A minibinder at the strand edge of a GNAT acetyltransferase

An aspartate stood out in this binding site, a negative charge on a helix beside leucine and tyrosine side chains, with a β-strand nearby. The target was a GNAT family N-acetyltransferase from Exiguobacterium, possibly a single domain of it, and the binder had 82 residues. All structures here were modelled, so every effect on binding is a prediction rather than a measurement.

Target sequence: MYKTAAILTFTTIDPVIDRATITAFRNDAHRCSYGEKFPFEEASYLKWIETRVDRFPAGFVLVKEDGQPIGQLELQIVLIDDVDFGFINLIYIVPAYRGNGYGHLLTDYAETFFKSNEVESYQLRVSPFNTRAIAFYEKSGFQKIKEVTQPHMLLCYIKTIGR

Starting binder: MSKLEKVMLKLINFIEEKGAKYDVNPDEEENSFLIHMMNDKGLVIADVRYKDGKLSAIIAPVEEIDETLKEFIELIEELVEQ

Backbone model:
Amino acid sequence: MYKTAAILTFTTIDPVIDRATITAFRNDAHRCSYGEKFPFEEASYLKWIETRVDRFPAGFVLVKEDGQPIGQLELQIVLIDDVDFGFINLIYIVPAYRGNGYGHLLTDYAETFFKSNEVESYQLRVSPFNTRAIAFYEKSGFQKIKEVTQPHMLLCYIKTIGR
Amino acid sequence: MSKLEKVMLKLINFIEEKGAKYDVNPDEEENSFLIHMMNDKGLVIADVRYKDGKLSAIIAPVEEIDETLKEFIELIEELVEQ
């Protein structure tokens, strides 16, 4: 039996069970954005994610195909000046799976998460050196709104959720 | 009408016949569309594309899937295997 369709599942991260996977994915994403000049701080990351996964269990997920982790999302809602904003802290796909619709499906999952939580817009930050991700976000309807430095320059993109 | 457009319309018709909500977002450059079907029970998101003379799909059941949403998944699988 062969299939031309793949099934993806989104599984809430268990920071204990999934520790090796989430640190590997986050470290790979960190290296792609900052190179090796700014080391990935694993202990701080694990502490950070433990508090968020309880608040946003559908936003802190491993993306799996046939039970194998192939990506990760970190989606949270932040209150700024009495307005709830969505924030994508990570949208990650392992290199072998990039392209062929996975990116669009993950961003659609993220937008659905934010819409179901009554958020009207969401943001992400991307390294200016990540030209592939930038092209993807701009094609996907994100718009650049500002630049920040922490410690490197990052481009801030926003997308408004359509009705 | 293209083969991809025929699939898209069949999926939309199925969703409408079930009284469920949907969004569809075509991408002409990728020869693909994203579609999701949602009801009061759950959600399915799918990316359907036509490339190199073949249809394919990536299907993401999100939340709990009832029988209607399972039928939607099965319909996608059937349509892309032709």

Initially, the binder's fourth strand paired with the target's Thr4, Ala6 and Leu8 through backbone hydrogen bonds. Its second and third strands covered the target helix bearing Leu105, Tyr109, Thr112 and that aspartate, Asp108, while its Asp27, Glu29 and Glu30 formed salt bridges with the target's Lys139. Each variant was made from, and compared with, the best design so far, called the reference. Changes always refer to the binder.

L55F came out about level with the starting design in the prediction. Leucine and phenylalanine alike, on the fourth strand, only grazed the target's Thr4, so the ring apparently found little to cover.

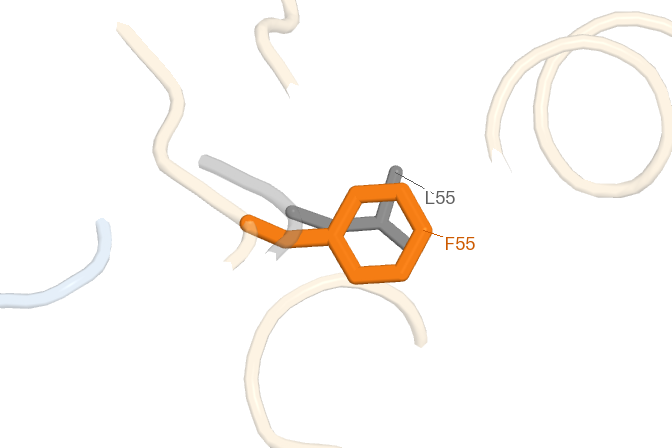
L55F, with no target residue near enough to draw; close-ups show old side chains in gray, new ones in orange and target residues in blue. Each close-up shows one of several predicted models, with close polar atoms joined by dashes; the description keeps to bonds found in a majority of the models.

V62T came out behind in the prediction. Valine, on the same strand, had rested against the target's Phe10 and Tyr109, whereas threonine kept no steady contact. Replacing a methyl with a hydroxyl probably weakened a nonpolar patch.

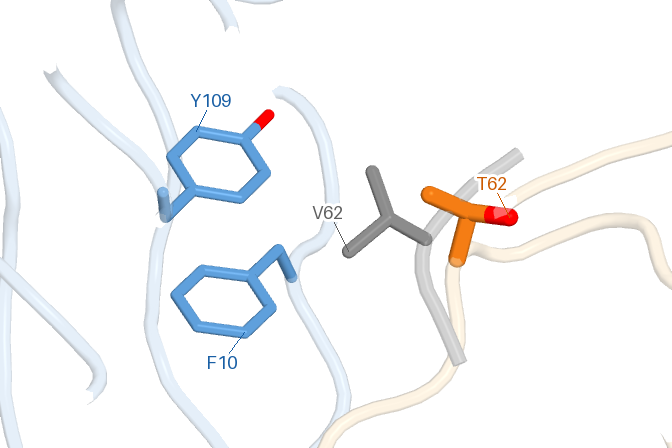
V62T with the target's Phe10 and Tyr109.

With E30R/I59F, the prediction fell far behind, and the binder could not be placed reliably. Loop residue Glu30 had paired with the target's Lys139, which arginine might repel. Ile59 had lain against the target's Ile7 and made backbone bonds to Ala6 and Leu8, a pairing that a ring might disturb.

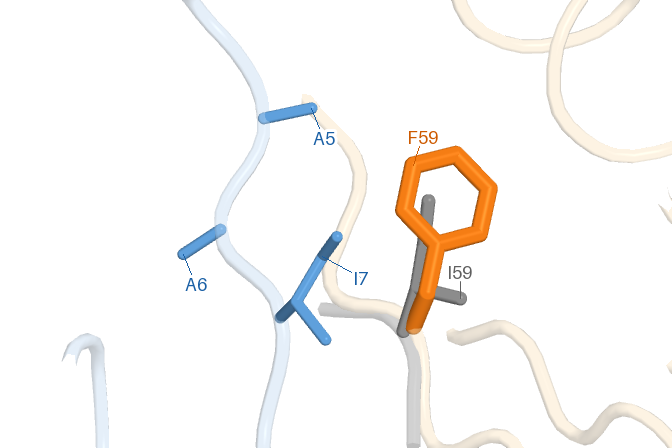
I59F with the target's Ala5, Ala6 and Ile7.

L34Y/D47E also came out far behind in the prediction, with no dependable binding arrangement. Leu34, on the second strand, had touched the target's Asp108, and Asp47, on the third, its Leu105. Both replacements were larger and may have crowded the helix.

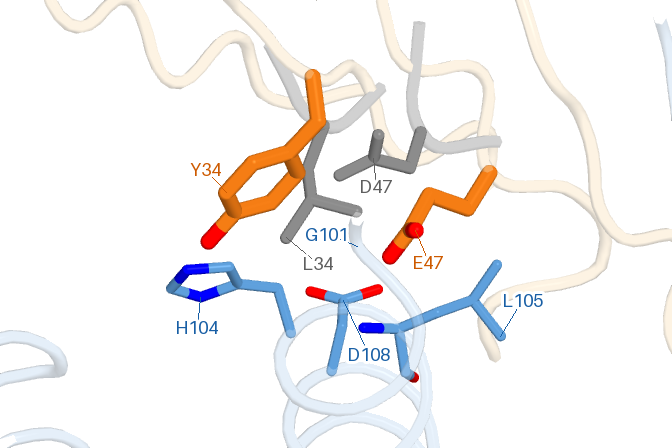
L34Y/D47E laid onto the reference's pose, with the target's Gly101, His104, Leu105 and Asp108.

K51R/I59F ended far behind in the prediction, its position on the target uncertain. Lys51, on the third strand, had only brushed the target's Asn100, and arginine preserved its charge. Suspicion therefore fell on Phe59, now shared by two such variants, although it was never tested alone.

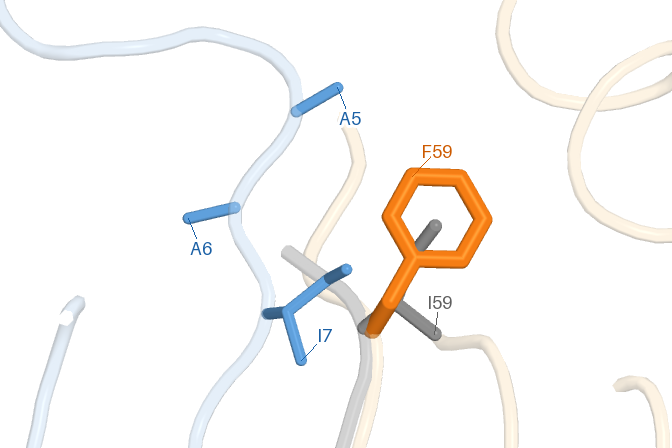
I59F beside the target's Ala5, Ala6 and Ile7.

For E29D/I45W, the predicted result lay far behind, again without a trustworthy pose. Shortening Glu29 could have strained its salt bridge to the target's Lys139. Tryptophan may also have been too bulky for the third-strand site where Ile45 had met the target's Leu105 and Asp108.

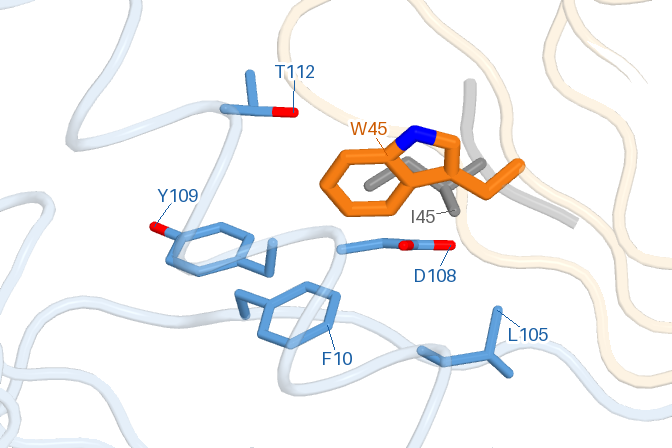
I45W with the target's Phe10, Leu105, Asp108, Tyr109 and Thr112.

R49Y/I73K came out far behind in the prediction and found no convincing placement. Third-strand Arg49 had only skimmed the target's Asn100 and Gly101, and Ile73, in the second helix, its Ile7. Such faint contacts did not explain the result, though a lysine at 73 might have disturbed the binder's own core.

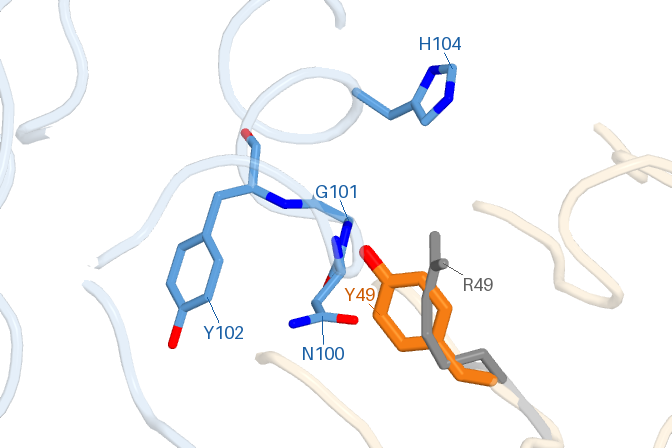
R49Y laid onto the reference's pose, with the target's Asn100, Gly101, Tyr102 and His104.

I45F/P61K came out ahead in the prediction and became the reference. Phe45 exchanged contact with the target's Leu105 for Tyr109 and Thr112, keeping Asp108. Pro61 had leaned on the target's Ile7, whereas Lys61 made backbone hydrogen bonds with Leu8 and Phe10. The binder's Glu63 also bonded to the Phe10 backbone, while its Val62 drew away from Tyr109. Proline lacks an amide hydrogen, so replacing it plausibly let the strand pairing extend, though the two changes arrived together.

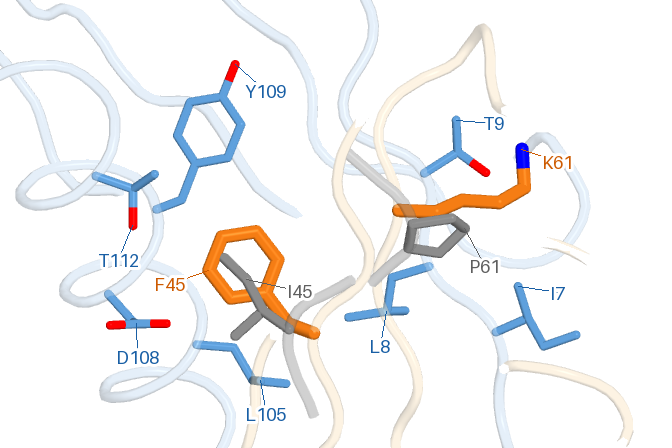
I45F/P61K with the target's Ile7, Leu8, Thr9, Leu105, Asp108, Tyr109 and Thr112.

M38E/S56T moved ahead in the prediction, and both changes were carried forward. Position 38, on the second strand, remained at the fringe of the target's Thr112. On the fourth strand, Thr56 settled against the target's Thr4, which serine had scarcely reached. The binder's Glu81 gained a hydrogen bond to Thr4, while Glu63 lost its backbone bond. Threonine's extra methyl and preference for strands may have helped, but its share was not isolated.

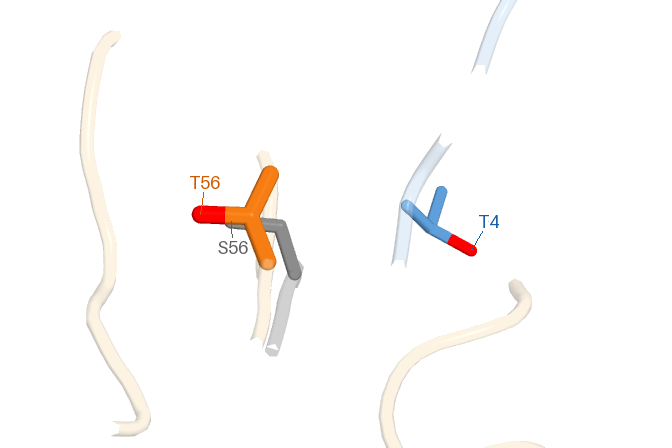
S56T with the target's Thr4.

F45I came out ahead in the prediction, giving a new reference. The restored isoleucine gave up the target's Thr112, regained Leu105 and kept Asp108 and Tyr109. The binder's His36 and Leu43 gained contact with Asp108 and Tyr109 respectively, although its Asp47, Ile59 and Glu81 lost contacts. The smaller side chain seemed to seat the sheet better against the helix, suggesting that the earlier gain had come from P61K.

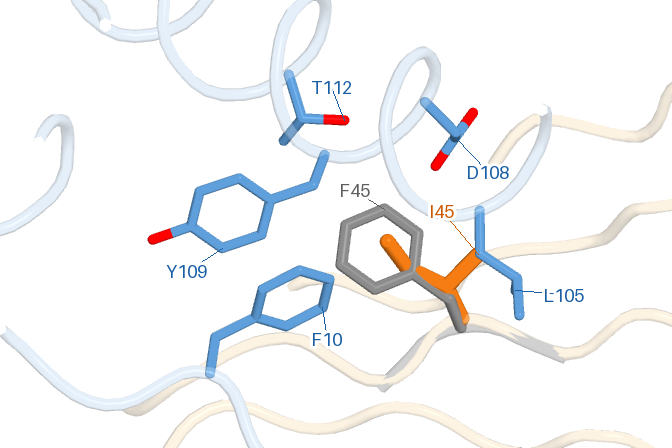
F45I with the target's Phe10, Leu105, Asp108, Tyr109 and Thr112.

L55F/E77K was roughly even with the reference in the prediction and was not kept. Phe55 stayed marginal. In the second helix, Glu77 had lightly touched the target's Ala5 and Ile7, and lysine brushed only Ala5. The binder's Asp47 and Ala57 gained contacts, and the reversed charge appeared to matter little.

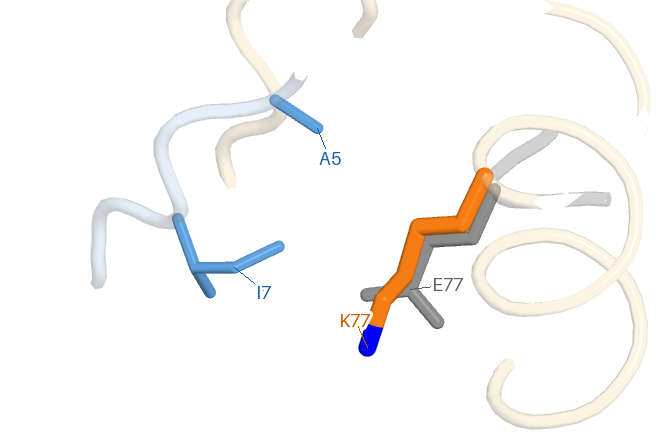
E77K with the target's Ala5 and Ile7.

L55F/V80L likewise came out level in the prediction, leaving the reference unchanged. Leu80, in the second helix, rested on the target's Thr4 as valine had, and Phe55 hardly reached it. The added bulk found no new partner.

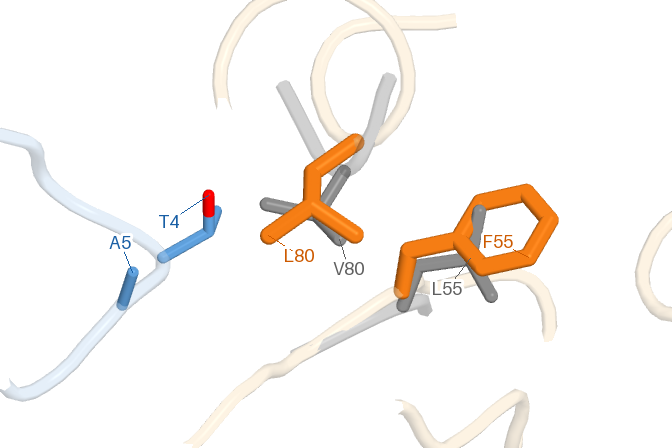
L55F/V80L with the target's Thr4 and Ala5.

V62T, on this reference, drew level in the prediction and was set aside. Valine now only grazed the target's Thr9, Phe10 and Tyr109, as did threonine, and neighbouring contacts shifted in both directions. The hydroxyl had presumably been costly earlier because valine then had a close nonpolar contact to lose.

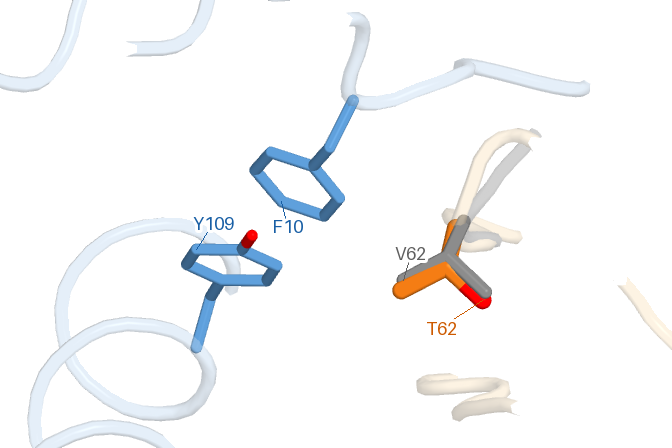
V62T beside the target's Phe10 and Tyr109.

R49K/T56N made little difference to the prediction, so the reference stood. Lys49 lost arginine's faint contact with the target's Asn100 and Gly101, and Asn56 loosened the contact with Thr4. Neither interaction seemed essential, which cautioned against crediting Thr56 alone for the earlier gain.

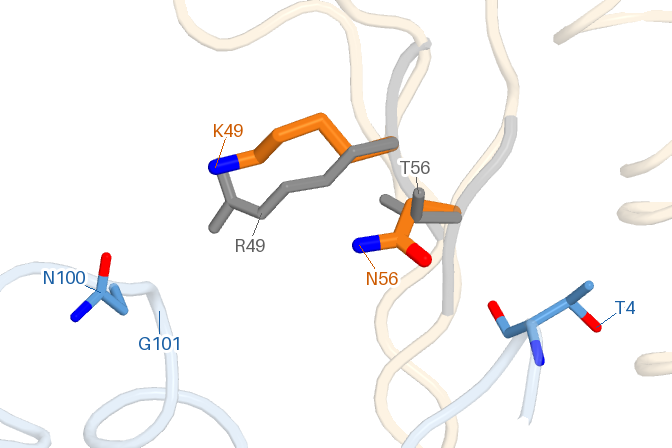
R49K/T56N with the target's Thr4, Asn100 and Gly101.

E77Y came out far behind in the prediction. Tyrosine pressed against the target's Ala5 and Ile7, which glutamate had merely skimmed, and the binder's Glu30, Asp47 and Ile59 gained contacts. However, its Leu43 lost the target's Tyr109, and its Glu63 lost Thr9. The ring may have shifted the binder, but the contacts did not clearly account for so large a drop.

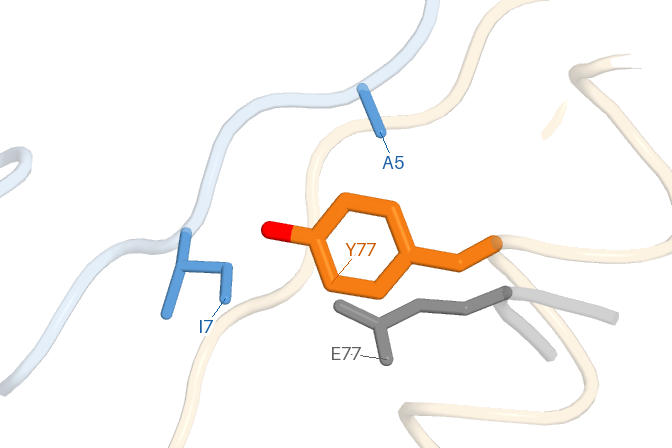
E77Y with the target's Ala5 and Ile7.

L55F alone finished about even in the prediction and was not adopted. As before, neither side chain did more than brush the target's Thr4.

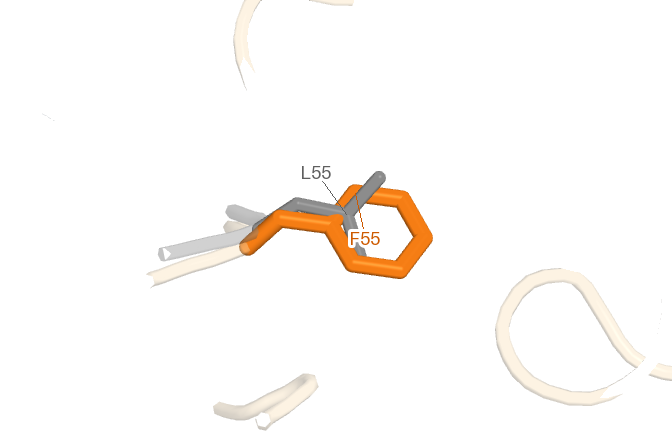
L55F, with no target residue close enough to show.

L34A/K61P fell behind in the prediction. Leu34 had covered the target's His104, Leu105 and Asp108, but alanine scarcely reached Asp108. Proline removed the backbone bonds to the target's Leu8 and Phe10. New contacts from the binder's Ile58, Ile59 and Val62 evidently did not compensate, and either change could have been responsible.

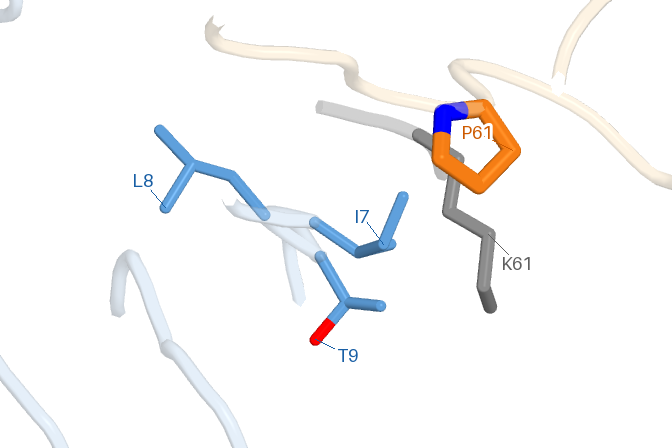
K61P with the target's Ile7, Leu8 and Thr9.

L34K/E77Q came out far behind in the prediction. Lys34 formed a salt bridge with the target's Asp108 but gave up His104 and Leu105, and the binder's His36 lost its hydrogen bond and close contact with Asp108. Gln77 kept glutamate's light contacts. The likelier cause was therefore lysine, whose charge pair seemed a poor exchange for leucine's cover and histidine's bond.

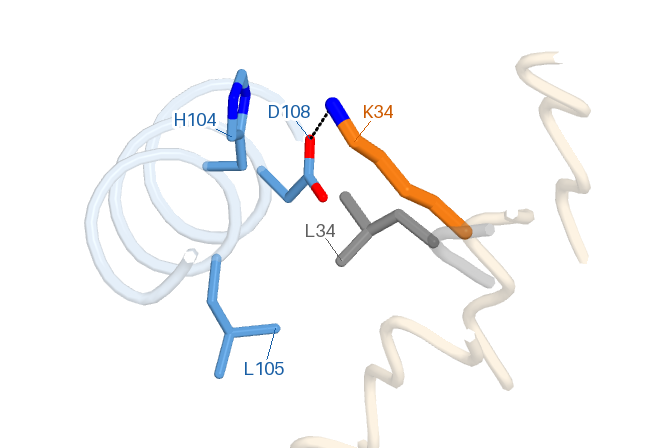
L34K with the target's His104, Leu105 and Asp108.

The best design overall was the reference reached with F45I, which differed from the start by M38E/S56T/P61K. It came out far ahead of the start in the prediction, with a confidently modelled interface.

Final binder: MSKLEKVMLKLINFIEEKGAKYDVNPDEEENSFLIHMENDKGLVIADVRYKDGKLTAIIAKVEEIDETLKEFIELIEELVEQ

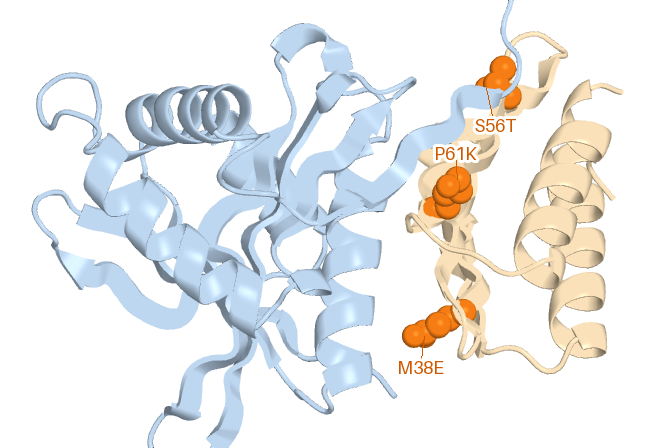
The final complex, with the target pale blue, the binder pale orange and side chains that differ from the start as orange spheres.

The predictions favored, first, continuous backbone pairing with the target's strand from Thr4 to Phe10, carried in the final model by the binder's Ala57, Ile59, Lys61 and Glu63. Position 61 appeared to need an amide hydrogen, which argued against proline. Alongside, the binder's Ile58 met the target's Leu8, Tyr102 and Leu105, its Ala60 met Phe10, and its Thr56 and Val80 met Thr4.

Against the target's helix, the predictions favored medium aliphatic side chains at binder positions 34, 43 and 45, with His36 hydrogen bonding to the target's Asp108. The initial salt bridges to the target's Lys139 were absent from the final interface, and binder positions 55 and 80 tolerated modest enlargement without benefit. The clearest things to avoid were tyrosine at 77 and phenylalanine in place of isoleucine at 45. Paired changes also warned, less certainly, against tryptophan at 45, phenylalanine at 59, and alanine, lysine or tyrosine at 34.